User: Here are a target and a nanobody designed against it.

Target, an 8-oxo-dGTP diphosphatase from the Terrabacteria group: MTEENYAPGQVDVVGAVILANGRVLAARRGASMSLAGYWEFPGGKIELDEDPQAALRREVLEELGCEIEVGPRIETTRHEYSFGTVMFTSFWATIDDGEPIASEHSELRWCTPNELSDLRWAPADLPTVERVRTLLETNST

Starting nanobody: QVQLVESGGGLVQVGGSLRLSCVVSGSVSNLPQVGWYRQAPGKRREMVADILPEEFKRYAGSVKGRFTISRDNAKKTSYLQMNNVKPEDTGVYYCRLYYLGEYWGQGTQVTVSS

In silico complex, binder last:
Amino acid sequence: MTEENYAPGQVDVVGAVILANGRVLAARRGASMSLAGYWEFPGGKIELDEDPQAALRREVLEELGCEIEVGPRIETTRHEYSFGTVMFTSFWATIDDGEPIASEHSELRWCTPNELSDLRWAPADLPTVERVRTLLETNST
Amino acid sequence: QVQLVESGGGLVQVGGSLRLSCVVSGSVSNLPQVGWYRQAPGKRREMVADILPEEFKRYAGSVKGRFTISRDNAKKTSYLQMNNVKPEDTGVYYCRLYYLGEYWGQGTQVTVSS
């Protein structure tokens, strides 16, 4: 028995910062999910040997029923939860086809940059939230 | 407050090139998302190109490979480079800025002639 490549509790996750009409899409985790009620960028686990961008397109299609174009990477964050370590990589994205409809999430919300601060974000997503707010600000300095 | 002024339109021959500019003035220091739209007579305004943070660019299928959107934050200006223009590119071109809402310019006419 080999335990090579086993990292107990570590998960590689991708998330999409979907930008449309100056707003980003936030998704509230449903009751059956860990961190239920917390907000996140939609996404999911990267499968073995799967491209991060391909994983993101697959997960968003599954969760929201829409097709996205995946843009540049925003941030990679390592966060340790009580249930394990998450390696979260976020990407800009835009909708190519369809309209987001929640299937597993309890709520979807299109947020302006200022409104992002009003949500209780999953801790792994917080560095991305802060970077997105900064990148979308029009009144700097 | 915030104003957008398009320029650079005019008459251009099929297959030719034209560069549109959109200058943003007012209390903005950055242009995080700028779009270009066009409207032919009797038709609805449609998206042509969009530029998002970190140079993430999108194009309508009808212009991909022919048009290039760009942005110069120091000049608070967006550009739309139109190459190999076609008659269906004729219309009024508008820039659009998202800043606590949305803002539009007054438009600049592009007419493609043979």

Where do they meet?

Reply: The site spans strands, loops and a helix near the target's C-terminus. The binder's CDR2 covers the target's Glu69 to Pro72 and Trp92 to Thr94, reaching Leu19, Arg131 and Leu136 too. CDR1 lies mainly against the target's Thr138, and CDR3 touches its Asn21, Gly22, Thr138 and Asn139. Numbering runs sequentially along each chain, without an antibody scheme.

All structures and binding changes here come from a prediction model, with nothing measured in the lab. Each mutant is compared with the template, meaning the best design so far.

User: What does F56Y do to the binder?

Reply: It gives a large predicted loss. In the template, Phe56 of CDR2 rests on the target's Glu69, Gly71, Pro72, Trp92, Ala93 and Thr94. Tyrosine adds only a hydroxyl, yet the model cannot place the mutant reliably. A polar tip may be costly on so closely fitted a ring.

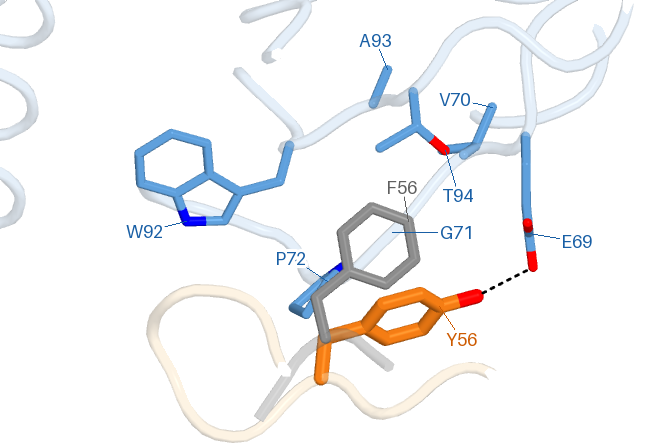
F56Y beside the target's Glu69, Pro72, Trp92 and Thr94, with the old side chain gray, the new one orange and target residues blue. Dashes in these pictures mark polar contacts in a single prediction; the text follows the consensus of the predictions, so the two can differ.

User: And F56I?

Reply: Predicted affinity decreases sharply, and no dependable pose emerges. Isoleucine is hydrophobic, but it is shorter and branches near the backbone, so it probably cannot reproduce the ring's flat contact with the target's Gly71, Pro72 and Trp92.

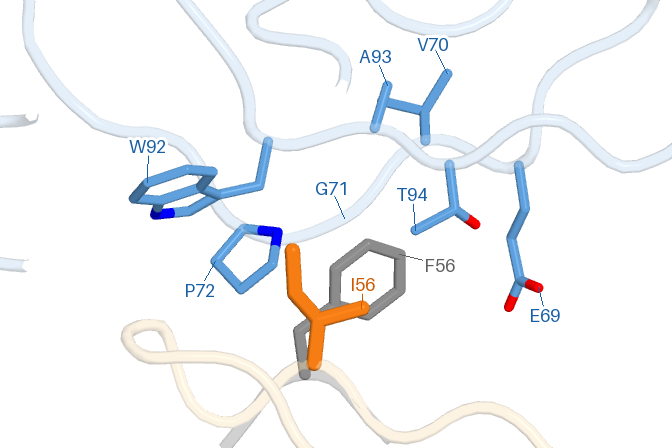
F56I overlaid on the template's pose, near the target's Gly71, Pro72 and Trp92.

User: What about R58A?

Reply: That mutant comes out far behind in the prediction. Arg58, also in CDR2, leans on the target's Thr94. Alanine removes both its reach and its positive charge, and the binder's placement becomes uncertain. Either property could matter.

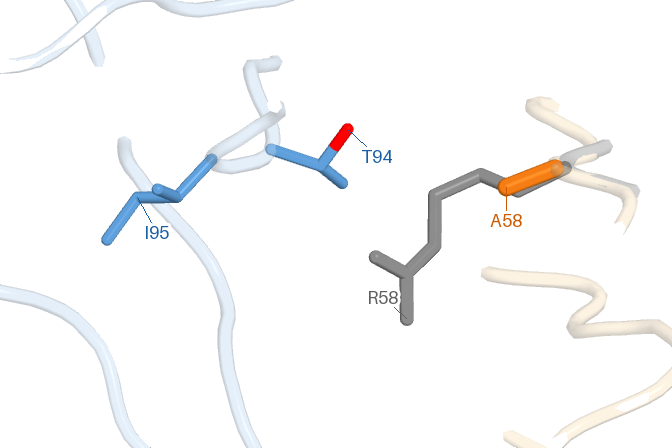
R58A on the template's pose, with the target's Thr94 and Ile95.

User: How does F56H fare?

Reply: It is much less likely to bind, by the model, which settles on no arrangement. Histidine keeps a flat ring, but a smaller, more polar one, presumably a poorer partner for the target's Pro72 and Trp92.

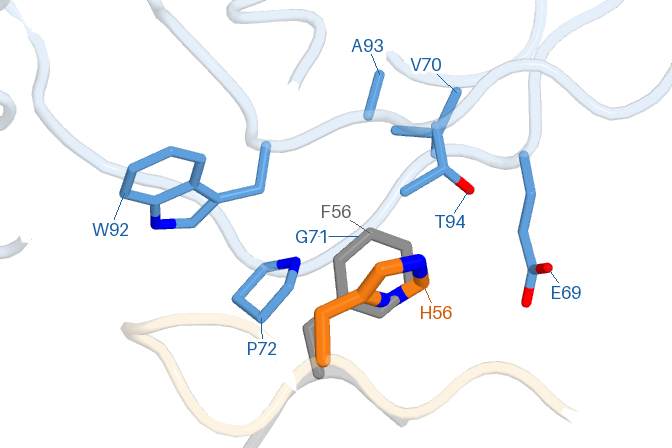
F56H superimposed on the template's pose, by the target's Pro72, Trp92 and Thr94.

User: Suppose F56Q and Y99R are combined?

Reply: The pair brings a large predicted loss. Glutamine puts a polar amide where the phenyl ring sat, while arginine displaces Tyr99 of CDR3, which lies against the target's Thr138 and hydrogen bonds to Asn139. The mutant has no trustworthy pose, and the two effects cannot be separated.

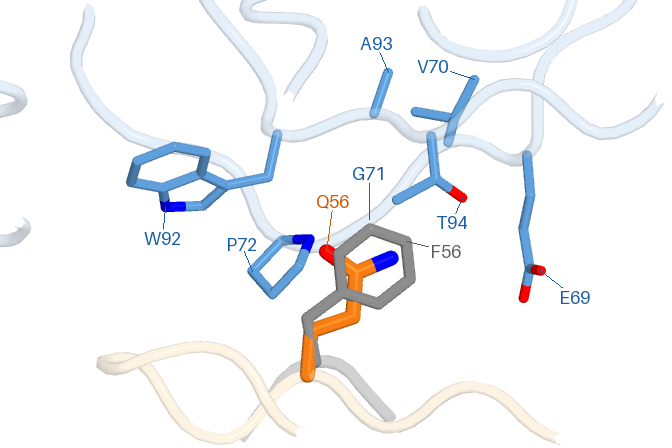
F56Q on the template's pose, among the target's Glu69, Pro72, Trp92 and Thr94.

User: What happens with F56M?

Reply: Predicted affinity falls steeply, and the docking is again unresolved. Methionine is nonpolar and can adapt its shape, but it lacks a rigid, broad face. Like isoleucine, it suggests that hydrophobicity alone is not enough against the target's Pro72 and Trp92.

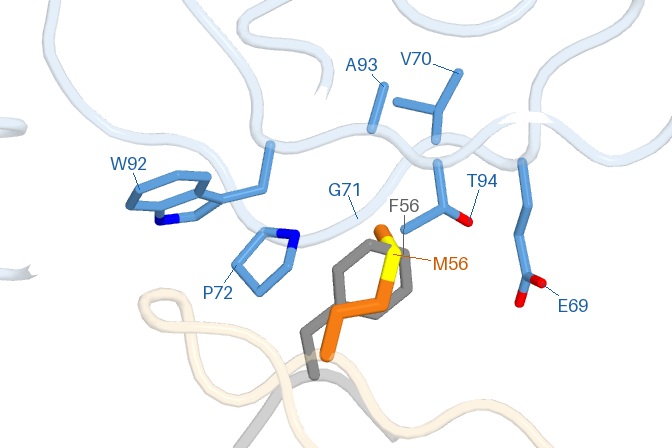
F56M laid over the template's pose, near the target's Gly71, Pro72 and Trp92.

User: And F56P with Y98T?

Reply: This mutant ends up far behind in the prediction, with no clear binding geometry. Proline removes the aromatic ring and constrains the CDR2 backbone. Threonine shortens Tyr98 of CDR3, which contacts the target's Asn21 and Gly22. The other replacements at 56 make proline a suspect, but neither change is isolated.

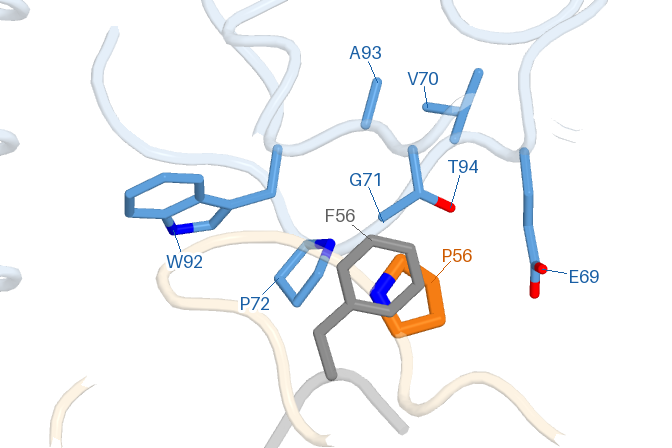
F56P placed on the template's pose, with the target's Pro72, Trp92 and Thr94.

User: What does R58K do?

Reply: It gives a large predicted gain and becomes the template. Arginine only rested on the target's Thr94. Lysine keeps that contact, hydrogen bonds to Thr94 and the Ile95 backbone, and forms a salt bridge with the target's Asp96. Since both residues are positive, geometry is the likely difference: lysine's compact amine seems to fit where arginine's broad guanidinium does not. Alanine could offer none of these bonds.

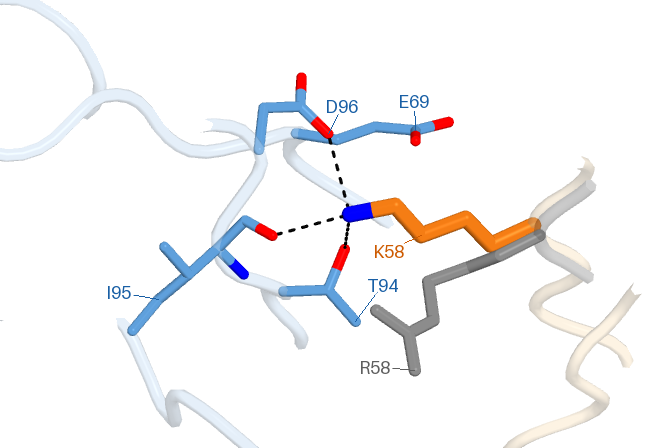
R58K alongside the target's Thr94, Ile95 and Asp96.

User: With Lys58 in place, what about E54D?

Reply: Predicted affinity decreases greatly. Glu54 of CDR2 touches the target's Pro72 and Leu135, hydrogen bonds to Trp92 and pairs with Arg131. Aspartate keeps the charge but is one carbon shorter, and the model loses track of the pose. It may fall short of those partners while holding its charge close to nonpolar surface.

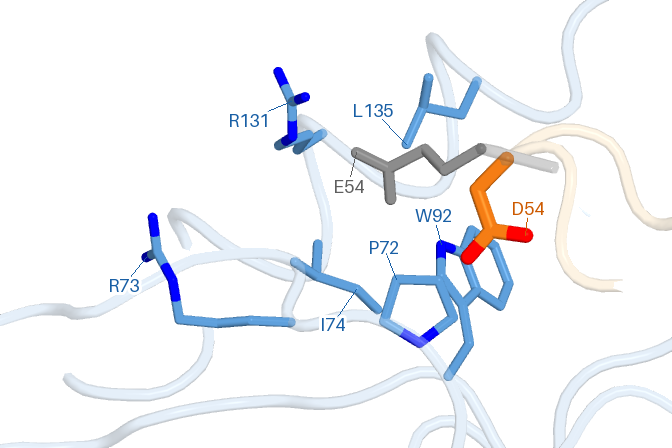
E54D on the template's pose, near the target's Pro72, Trp92, Arg131 and Leu135.

User: How about P32L?

Reply: The model makes it far less likely to bind. Pro32 of CDR1 sits against the target's Leu136 and Thr138, whereas leucine keeps only Leu136. Elsewhere, the binder's Pro53 trades the target's Leu136 for Leu19, and Tyr99 loses touch with Asn139. Proline's compact, rigid ring may help keep the loops seated.

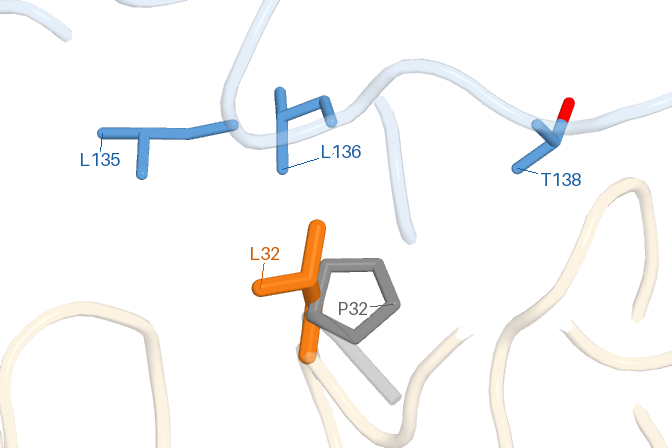
P32L with the target's Leu135, Leu136 and Thr138.

User: What does F56Y do on the Lys58 template?

Reply: It is again a large predicted loss. This time there is a pose: tyrosine keeps most of phenylalanine's contacts, drops the target's Val70, and hydrogen bonds to Thr94 and the Glu69 backbone. The contacts alone don't explain so large a loss. Perhaps the new bonds fail to repay the cost of stripping water from the hydroxyl.

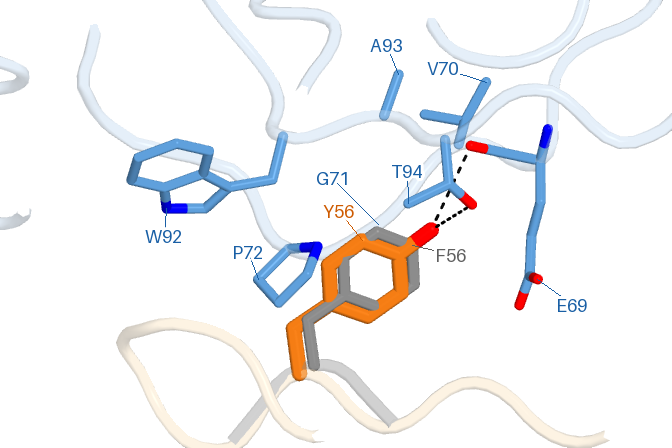
F56Y among the target's Glu69, Val70, Trp92 and Thr94.

User: And P53N?

Reply: It trails far behind in the prediction, without a reliable placement. Pro53 of CDR2 nestles against the target's Trp92 and Leu136. Asparagine brings a polar amide to that hydrophobic surface and frees the backbone, either of which could be responsible.

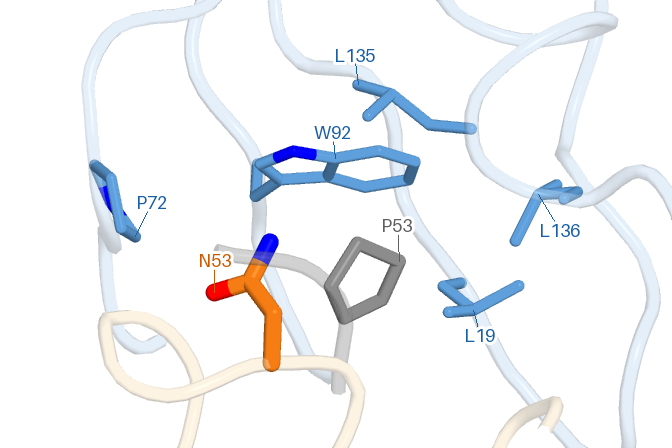
P53N overlaid on the template's pose, by the target's Leu19, Trp92 and Leu136.

User: What about E54M?

Reply: Predicted affinity increases, so Met54 joins Lys58 in the template. Methionine keeps the contacts with the target's Pro72 and Leu135, giving up the hydrogen bond to Trp92 and the salt bridge with Arg131. The binder's Tyr99 also parts from Asn139. Taken with aspartate's result, this suggests that reaching the nonpolar surface matters more here than carrying a charge.

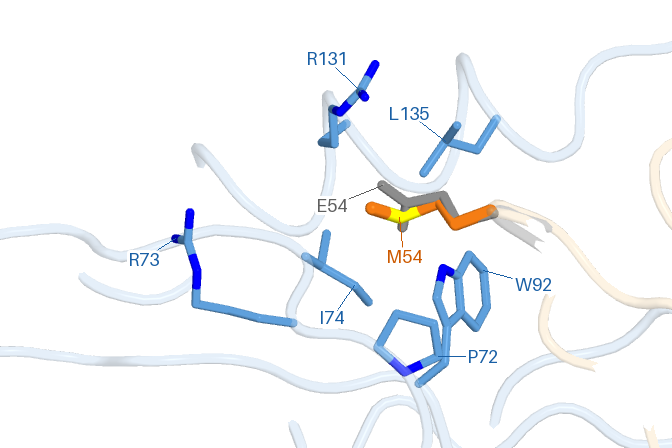
E54M beside the target's Pro72, Trp92, Arg131 and Leu135.

User: How does Y98I compare?

Reply: It comes out about level in the prediction, so Tyr98 stays. Tyrosine now touches just the target's Asn21, and isoleucine adds Gly22. In CDR1, Gln33 gains the target's Leu136 but loses its hydrogen bond to Gly22, Ser29 loses its backbone pairing with Thr138, and Pro32 also leaves Thr138. These shifts may offset one another, and a ring seems unnecessary at 98.

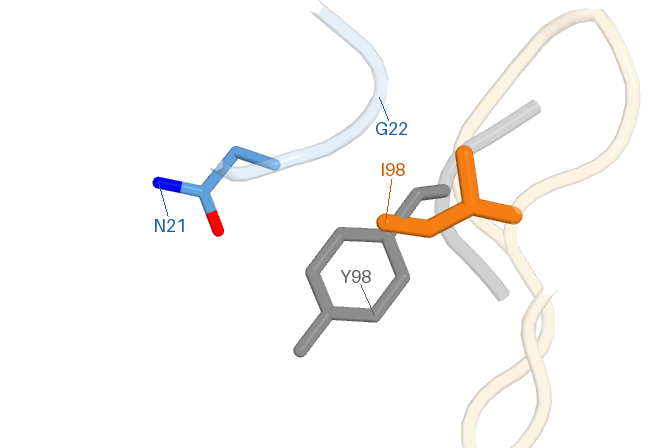
Y98I next to the target's Asn21 and Gly22.

User: And M54F together with Y98H?

Reply: That is a predicted loss. Phenylalanine keeps methionine's contacts with the target's Pro72 and Leu135 and adds Trp92, while histidine touches Asn21 as tyrosine did. The contacts offer no explanation. The ring at 54 could be too bulky, or histidine too polar, but the pair cannot tell us which.

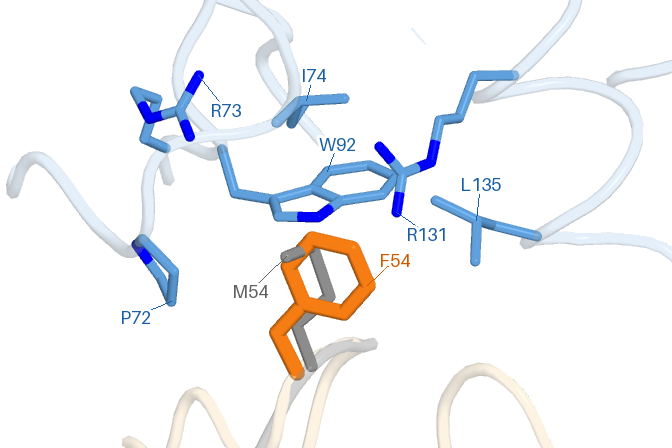
M54F with the target's Pro72, Trp92 and Leu135.

User: What does S27L change?

Reply: Predicted affinity is essentially unchanged, and the template keeps serine. Ser27 of CDR1 has no persistent contact with the target, and leucine only grazes its Asn139. At this edge of the interface, a larger hydrophobic group probably has little to bury itself against.

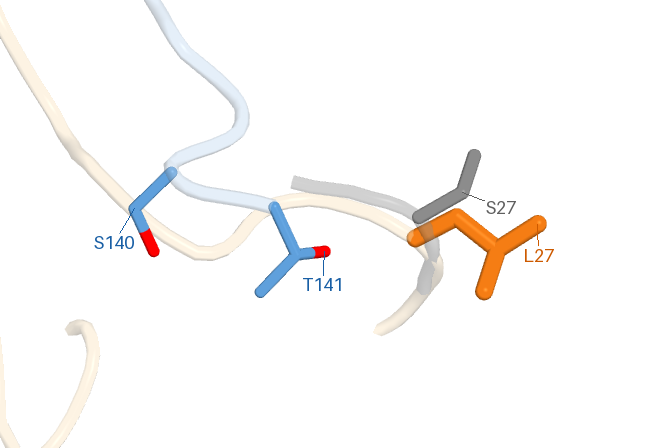
S27L near the target's Ser140 and Thr141.

User: What about E55D with Y99V?

Reply: This mutant is more likely to bind, by the model, and both replacements are kept. Position 55 in CDR2 makes no lasting target contact with either acid. Val99 rests on the target's Thr138, as tyrosine did. The new contacts are in CDR1: Val28 meets Thr138, and the backbones of Ser27 and Ser29 hydrogen bond to the target's Asn139. A smaller residue at 99 may let CDR1 settle closer, though Asp55 could contribute by shaping its own loop, so neither gets sole credit.

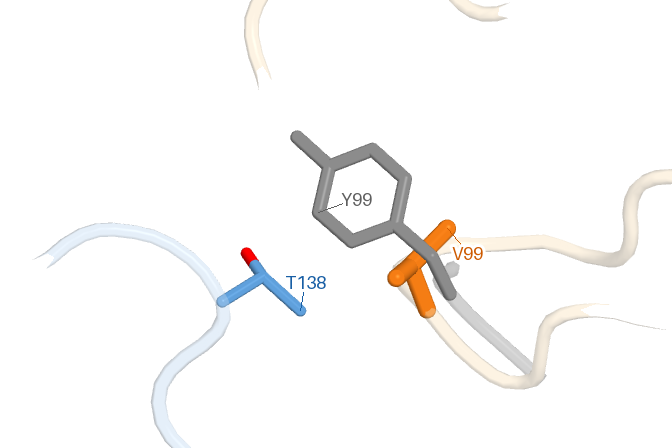
Y99V against the target's Thr138.

User: Which design is best overall?

Reply: The one carrying E54M, E55D, R58K and Y99V. It comes out far ahead of the starting nanobody in the prediction, with a confidently modelled interface.

Final nanobody: QVQLVESGGGLVQVGGSLRLSCVVSGSVSNLPQVGWYRQAPGKRREMVADILPMDFKKYAGSVKGRFTISRDNAKKTSYLQMNNVKPEDTGVYYCRLYVLGEYWGQGTQVTVSS

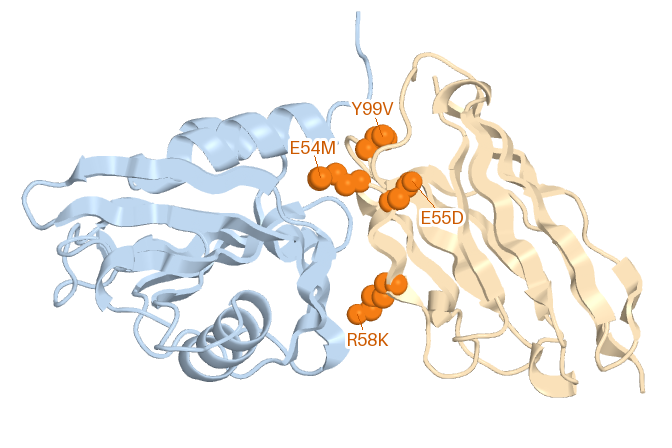
The whole final complex, with the target pale blue, the binder pale orange and side chains that differ from the start as orange spheres.

User: So what does this target want from a binder?

Reply: The predictions favor a closely fitted, largely nonpolar CDR2. Phe56 covers the target's Glu69 to Pro72 and Trp92 to Thr94, and no replacement tried matches its plain aromatic ring. Pro53 suits the target's Trp92 and Leu136, and a long, flexible, nonpolar Met54 suits Pro72 and Leu135. Beside them, position 58 does best with lysine, whose salt bridge to the target's Asp96 persists in the final model.

In CDR1, the predictions favor Pro32 against the target's Leu136 and Thr138, with the loop's backbone hydrogen bonding to Thr138 and Asn139. There is more latitude for leucine at 27, isoleucine at 98, and valine at 99, at least alongside Asp55.

They argue against polar or nonaromatic side chains at 56, aspartate at 54, alanine at 58, and exchanging Pro32 for leucine or Pro53 for asparagine. Extra hydrogen bonds are no guarantee: on this surface, the model appears to reward shape and reach first.